Our target is an aminoglycoside phosphotransferase from Comamonadaceae.

Here is its sequence: MTTPSAVPAQPDPVAARTYLSQIGTHLGMPPDLLTSLQSGEPFVGPSGLLCRIHVRRDEDRWAAYPEVLLPLAAAELGGMDVPRLLGVQEQLIGGEGWLLGLMEDGGLLGLRPLQARHDAARVAADMDRGHLLARAALDALVPPGDPGASGAGPAAAPAAGAAP

And here is the minibinder we start from: MRRRDEEEDVELMLELLRLFLLLQDGDYERFDELKERVEERFRRFARRHGLEEIYDIIEDAFSPESENPAKIEPAARPLGPLWRRLR

Co-folded model of the target and the binder:
Amino acid sequence: MTTPSAVPAQPDPVAARTYLSQIGTHLGMPPDLLTSLQSGEPFVGPSGLLCRIHVRRDEDRWAAYPEVLLPLAAAELGGMDVPRLLGVQEQLIGGEGWLLGLMEDGGLLGLRPLQARHDAARVAADMDRGHLLARAALDALVPPGDPGASGAGPAAAPAAGAAP
Amino acid sequence: MRRRDEEEDVELMLELLRLFLLLQDGDYERFDELKERVEERFRRFARRHGLEEIYDIIEDAFSPESENPAKIEPAARPLGPLWRRLR
Repeated sequence: MTTPSAVPAQPDPVAARTYLSQIGTHLGMPPDLLTSLQSGEPFVGPSGLLCRIHVRRDEDRWAAYPEVLLPLAAAELGGMDVPRLLGVQEQLIGGEGWLLGLMEDGGLLGLRPLQARHDAARVAADMDRGHLLARAALDALVPPGDPGASGAGPAAAPAAGAAP
Repeated sequence: MRRRDEEEDVELMLELLRLFLLLQDGDYERFDELKERVEERFRRFARRHGLEEIYDIIEDAFSPESENPAKIEPAARPLGPLWRRLR
């Protein structure tokens, strides 16, 4: 016996869009990016990296966390030392409360904070921090296939192509 | 010679990276399955790389001084230290 109840079983789409708009405003996003953010699509952040904001309904409150994707595939990790990978992960977890993970469907590495936030301003601050951490992680993880190769991952062509 | 150990270590690291994501996403069924498969290999990995203190680092990142902000994230269960789930 399922009773239709006054409690919403699914998130209210209008309220989610309002929450996401607040996050985007704190990020200073232009209107085009706000639309992408509200649709749940990935977007290119200020560092040239692909980003996403995951939103969840937590009882009566929204919570969200950013995700910053690295243009670094799992297969490319075989060209780097394990101590380097461990050092980056140690700094992320222990020093920042972030996690380097392997995204299942793309084979790309990504960064996520360990905690979601309710406050839109804190989610925006986490996103800004994620961009800084992602660039630092890329610099530490890029394989030394060429001694002059820095900041340019094999899949980072858009950001590298836009380099100053 | 070291290349074979390095390949095993990279593969294990990738599995650990996935393990954390499963825990963060609340996929406890897959988490438990993967944890059981990697537990012995992780113990050897930690010994080879002198990572026996990694539990302390992870627990510091997740525990009491960060606990005040942790009440914001009830939709995703708080991440426990990886070591606690891998014992």

All structures and outcomes here are computed predictions, not measurements, and real binding may differ.

## Variant 1: F62N and L79M

We begin with F62N and L79M, and the variant ranks worse than the starting design, our first reference. The binder trades an aromatic ring in helix 3 for a small amide, and a loop leucine for a more flexible methionine. Neither design is placed reliably on the target, so contacts cannot tell us why.

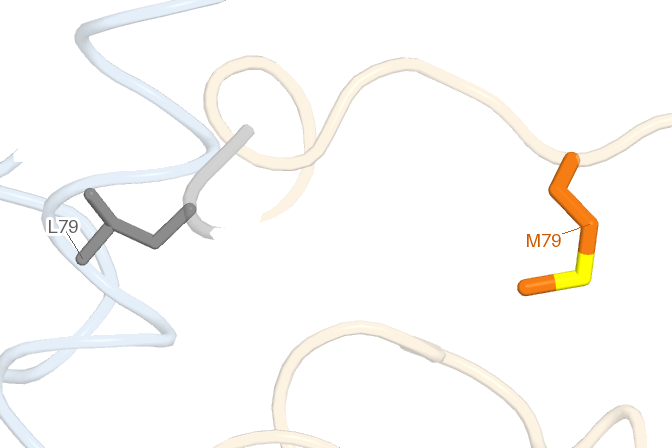
L79M, with the old binder laid onto the new pose: the old side chain is gray and the new one orange, while target residues, blue when shown, are too distant to appear. Only one of the repeated predictions is pictured each time, with dashes for its possible hydrogen bonds; the description keeps to bonds found in a majority of the models.

## Variant 2: R30M and P74N

With R30M and P74N, predicted binding is essentially unchanged. The binder gives up a positive charge in helix 2 and a rigid proline in a loop, but its position on the target remains uncertain. We keep the starting design.

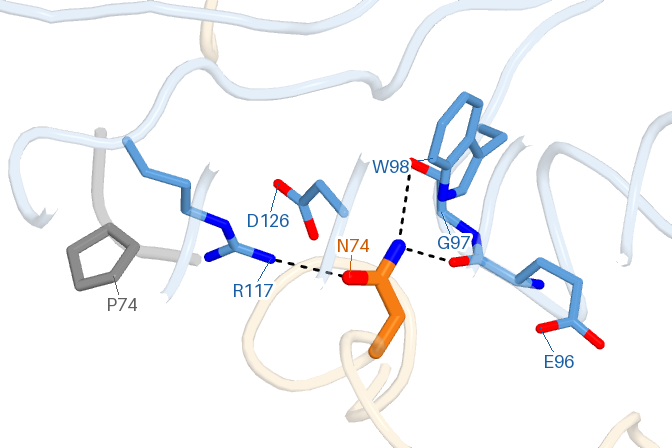
P74N near target Glu96, Gly97, Trp98, Arg117 and Asp126, with the old binder laid onto the new pose.

## Variant 3: L14I and I54S

Next come L14I and I54S, and this variant ranks better. We now have a credible interface to look at. In the binder's first helix, Ile14 rests against target Leu102, a hydrophobic pairing. In a binder loop, Ser54 lies against target Leu86 and Glu90 and hydrogen-bonds to the glutamate.

A small polar residue plausibly suits that acidic neighbor better than isoleucine does, but we cannot divide the credit between the mutations. Both go into the new reference.

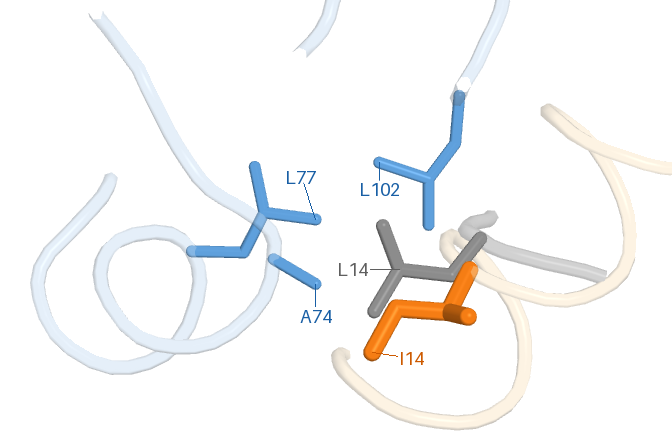
L14I beside target Ala74, Leu77 and Leu102.

## Variant 4: F45H

F45H reduces predicted binding. In the reference, Phe45 reaches from binder helix 2 to target Val82 and Leu86, whereas with histidine the binder has no dependable placement. Histidine keeps a ring, but a smaller and more polar one, which is probably a poor match for this greasy patch. Phe45 stays.

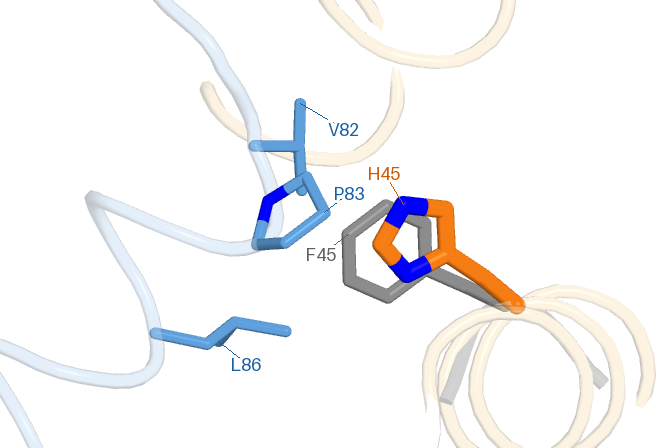
F45H beside target Val82, Pro83 and Leu86.

## Variant 5: A75G and W83V

A75G and W83V together leave the ranking about the same. The binder's loop residue Ala75 has no consistent partner, and glycine there only grazes target Arg117. In binder helix 4, Trp83 covers target Gln91, Leu92, Ala136 and Ala137, while the much smaller valine just brushes target Gly94.

You might expect that loss to cost something, and the contacts do not explain why it goes unpunished. Neither mutation is kept.

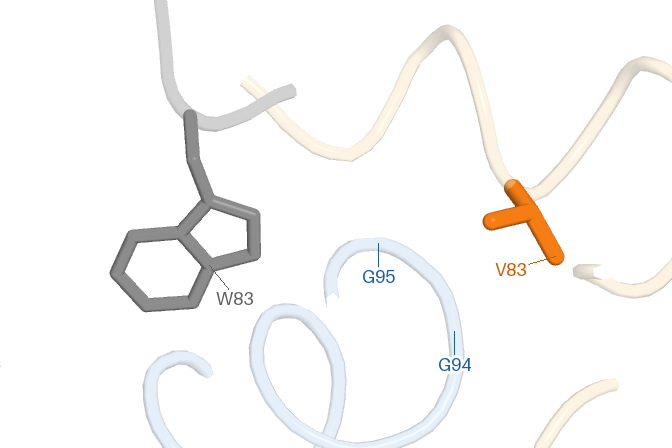
W83V near target Gly94 and Gly95, with the old binder laid onto the new pose.

## Variant 6: R18W and F45Y

Now take R18W with F45Y, which ranks worse. In the reference, binder Arg18 in helix 1 leans on target Leu102, and binder Phe45 on target Val82 and Leu86. The variant's placement is uncertain. Tyrosine's hydroxyl may be unwelcome on that hydrophobic patch, echoing histidine, but the bulky tryptophan could equally be responsible. We drop both.

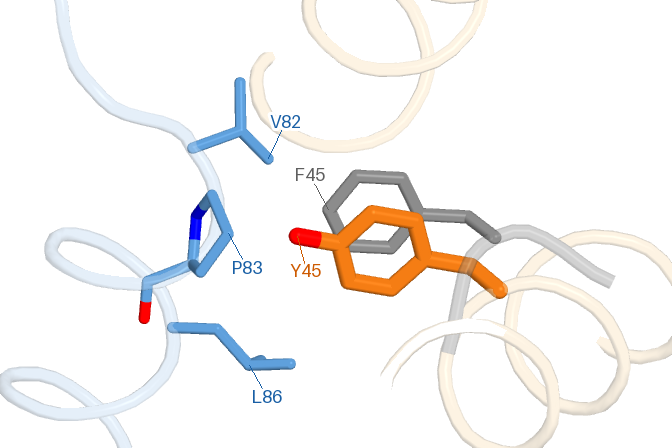
F45Y beside target Val82, Pro83 and Leu86.

## Variant 7: R30F and L79F

For R30F with L79F, predicted binding is reduced. Binder Arg30 has no regular contact in the reference, and binder Leu79 only skims target Glu96, Arg129 and Leu133. With the phenylalanines, the model no longer settles on an arrangement. A large nonpolar ring may fit poorly among those charged neighbors, though neither mutation is tested alone. The reference stands.

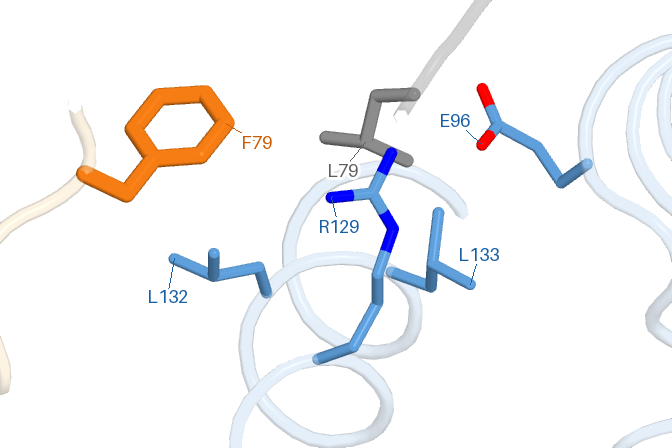
L79F near target Glu96, Arg129, Leu132 and Leu133, with the variant laid onto the reference pose.

## Variant 8: D27L and L79M

Pairing D27L with L79M also ranks worse. Both sit in binder loops and make only glancing contact: Asp27 with target Val7, and Leu79 with target Glu96, Arg129 and Leu133. Such light contacts hardly explain why the placement becomes unreliable. Changing binder Leu79 keeps coinciding with a decline, but always alongside another mutation. We keep neither.

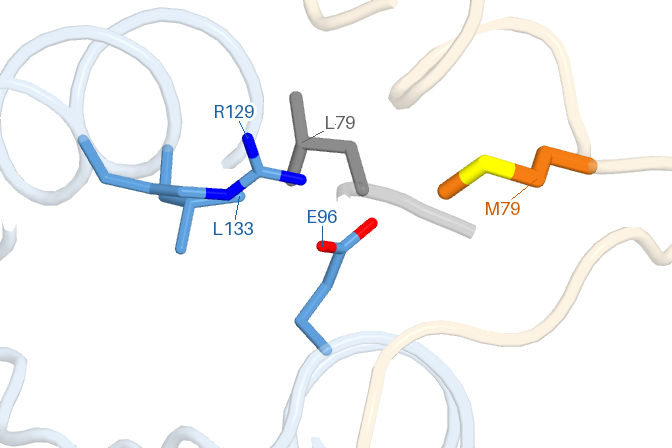
L79M near target Glu96, Arg129 and Leu133, with the variant laid onto the reference pose.

## Variant 9: R18P

R18P ranks far worse. Binder Arg18 normally lies against target Leu102, and with proline there is no trustworthy interface. Proline lacks the backbone hydrogen that a helix uses for its hydrogen bonds, so the likely damage extends beyond this contact to the shape of helix 1. Arg18 stays.

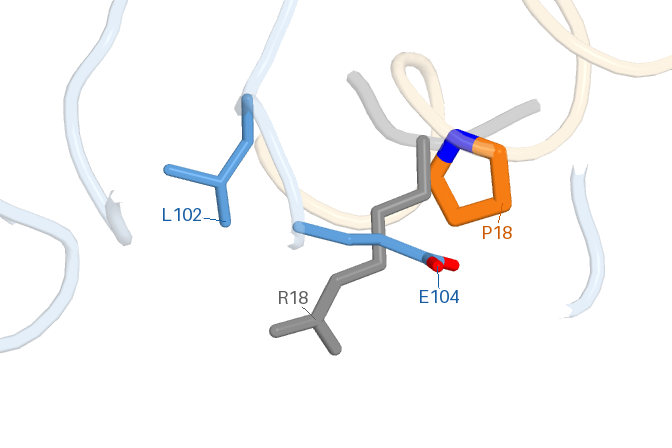
R18P near target Leu102 and Glu104, with the variant laid onto the reference pose.

## Variant 10: P74Q

With P74Q, predicted binding is reduced. Binder Pro74 has no persistent contact with the target, yet glutamine leaves the placement in doubt. Perhaps proline holds its loop in a useful shape. Replacing it in variant 2 carries no evident cost, but there the reference has no settled interface to lose. We retain the proline.

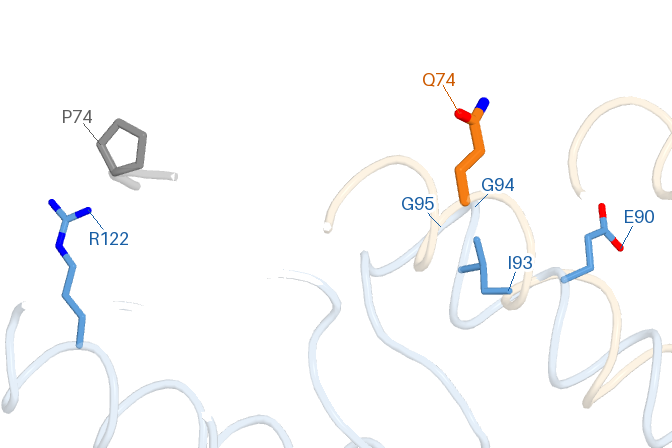
P74Q near target Glu90, Ile93, Gly94, Gly95 and Arg122, with the variant laid onto the reference pose.

## Variant 11: L21I and D25E

L21I and D25E, both in binder helix 1, improve predicted binding. Leu21 contacts target Gly101, Leu102, Met103 and Arg112, and isoleucine keeps all but Met103. Binder Asp25 hydrogen-bonds to target Tyr65 and forms a salt bridge with target Arg112, and glutamate keeps only the salt bridge.

So added contacts at these positions are not the explanation. Glutamate's extra reach may let the charges pair more comfortably, although this variant cannot separate that from the isoleucine's effect. Both are carried into the new reference.

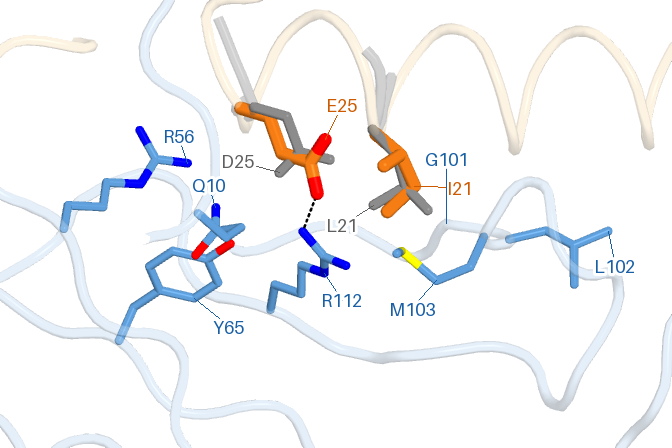
L21I and D25E among target residues including Tyr65, Gly101, Leu102, Met103 and Arg112.

## Variant 12: A61I

A61I ranks far better. In binder helix 3, Ala61 just reaches target Ile93, while isoleucine makes no lasting target contact at all.

The gains appear elsewhere. Binder Leu16 now meets target Leu86, binder Phe20 meets target Ile93, and binder Ile21 exchanges target Leu102 for Met103. Meanwhile, binder Ser54 loses its hydrogen bond to target Glu90, and binder Ile58 leaves target Ile93. One reading is that the larger side chain fills out the binder's own core and adjusts how helix 1 presents its hydrophobic face. This variant becomes the reference.

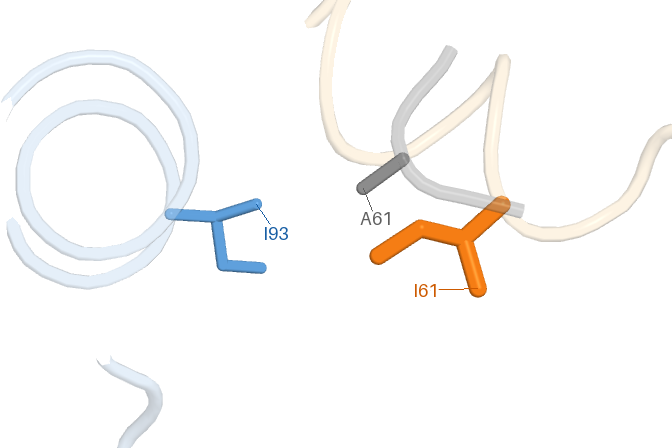
A61I beside target Ile93.

## Variant 13: E25D

E25D restores the original aspartate, and predicted binding is sharply reduced. The salt bridge to target Arg112 survives, but the binder shifts. Its Leu16 and Tyr55 both come off target Leu86, and Tyr55 loses its hydrogen bond to the backbone of target Pro83.

Here position 25 is isolated: the charge is the same, and the side chain is one methylene shorter. Holding the bridge on a shorter tether may pull the binder out of register. We keep Glu25.

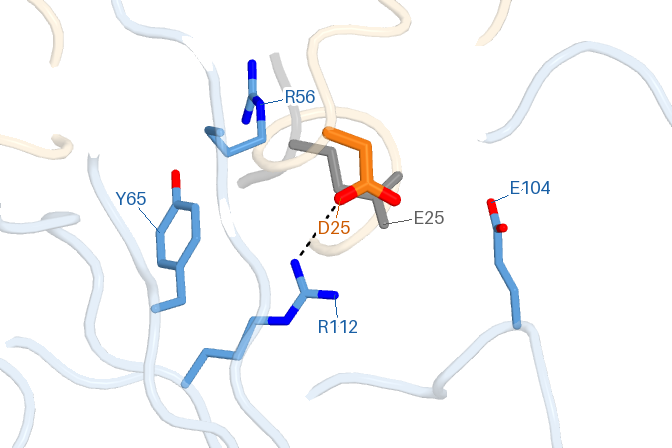
E25D beside target Arg56, Tyr65, Glu104 and Arg112.

## Variant 14: E25D and N68A

Combine E25D with N68A, and the variant again ranks far worse. Binder loop position 68 has no stable target contact with either side chain. Binder Asp25 still pairs with target Arg112, and again the binder moves.

Its Leu17 gains target Leu109, but its Leu16 and Phe20 lose target Leu86 and Ile93 respectively, and its Gln24 loses a hydrogen bond to target Arg112. E25D is probably enough to explain the decline. Neither mutation goes forward.

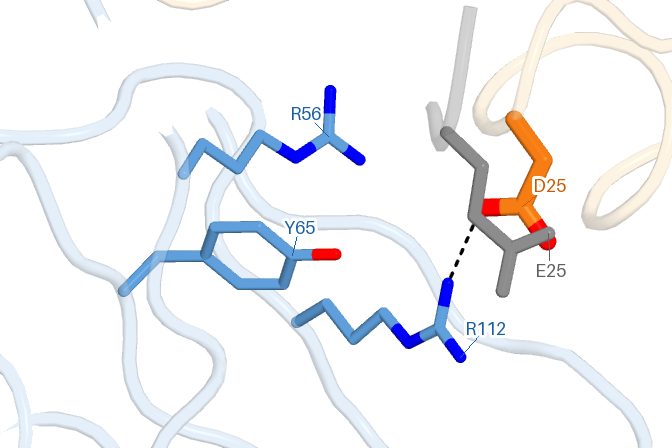
E25D beside target Arg56, Tyr65 and Arg112.

## Variant 15: V10A and E25D

V10A with E25D greatly reduces predicted binding. In binder helix 1, Val10 sits snugly against target Leu77 and Gly78, which alanine scarcely reaches. Binder Asp25 keeps the bridge to target Arg112 and adds a hydrogen bond to target Tyr65 and a backbone hydrogen bond with target Arg56.

But the binder is displaced, and its Leu16, Phe20 and Gln24 lose their packing with target Leu86, Ile93 and Tyr65 respectively. The extra hydrogen bonds apparently cannot make up for that. The reference holds.

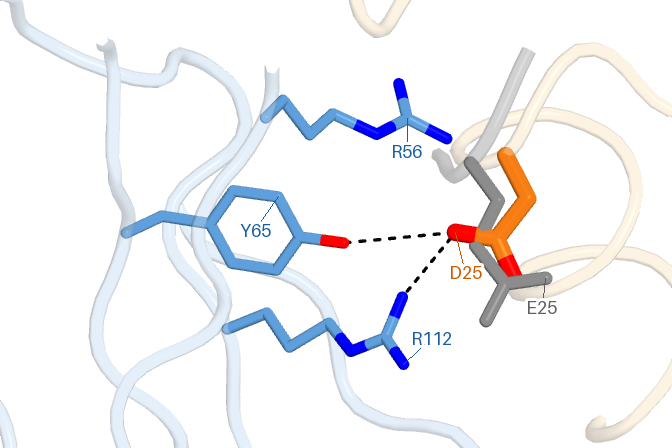
E25D with target Arg56, Tyr65 and Arg112.

## Variant 16: G80V and W83V

The variant carrying G80V and W83V ranks far worse. Binder loop residue Gly80 lightly contacts target Glu96 and Arg129, whereas valine there meets target Glu90. Binder Trp83 lies across target Val88, Leu92 and Ala136, whereas its replacement sits on target Leu86 and Gly87.

The whole binder moves. Its Ala76 gains target Ile93, but its Leu16 and Phe45 lose target Leu86, and Phe45 also loses target Pro83. Since W83V is tolerated in variant 5, we might suspect that valine restricts a loop that needs glycine's flexibility. The reference has changed since then, however, so the cause remains open. We discard both.

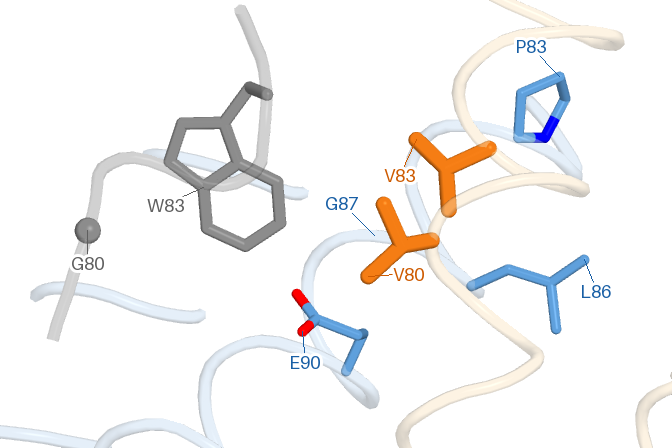
G80V and W83V near target Pro83, Leu86, Gly87 and Glu90, with the old binder laid onto the new pose.

## What this target wants

The best design is variant 12, carrying L14I, L21I, D25E, I54S and A61I. It ranks far better than the start, and its interface is predicted with confidence.

Here is its sequence: MRRRDEEEDVELMIELLRLFILLQEGDYERFDELKERVEERFRRFARRHGLEESYDIIEDIFSPESENPAKIEPAARPLGPLWRRLR

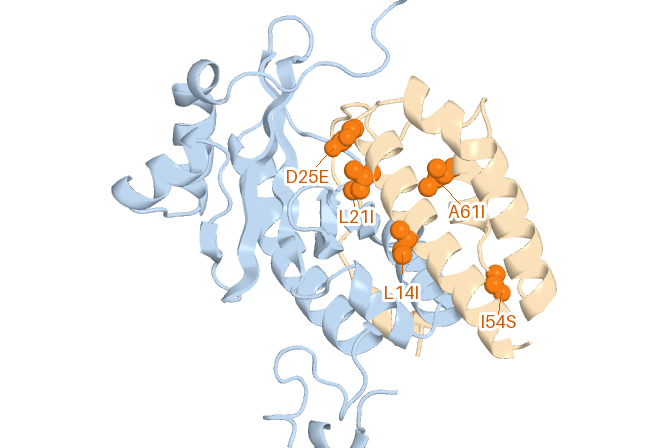
The final complex, with the target pale blue, the binder pale orange and side chains that differ from the start as orange spheres.

The predictions favor a hydrophobic face along binder helix 1. Its Val10, Ile14 and Leu17 gather around target Leu77, its Met13 and Leu16 meet target Leu86, its Phe20 reaches target Ile93 and Leu99, and its Ile21 covers target Gly101 and Met103. Binder Leu17 also makes a backbone-to-backbone hydrogen bond with target Leu102. From helix 2, a nonpolar ring at binder position 45 suits target Val82, Pro83 and Leu86. Isoleucine at binder position 61 is strongly favored, apparently as internal support.

Polar contacts frame that surface. Target Arg112 takes a hydrogen bond from binder Gln24 and a salt bridge from binder Glu25, where the longer acid is clearly preferred. Target Glu90 hydrogen-bonds with the backbone of binder residues 56 to 58, and target Glu104 pairs with binder Arg30.

In the binder, the predictions argue against proline at 18, a polar ring at 45, aspartate at 25 and glutamine in place of Pro74. More tentatively, they favor leaving Leu79 and Gly80 alone. Above all, they favor side chains that make the polar contacts while keeping the hydrophobic face seated on target Leu86 and Ile93.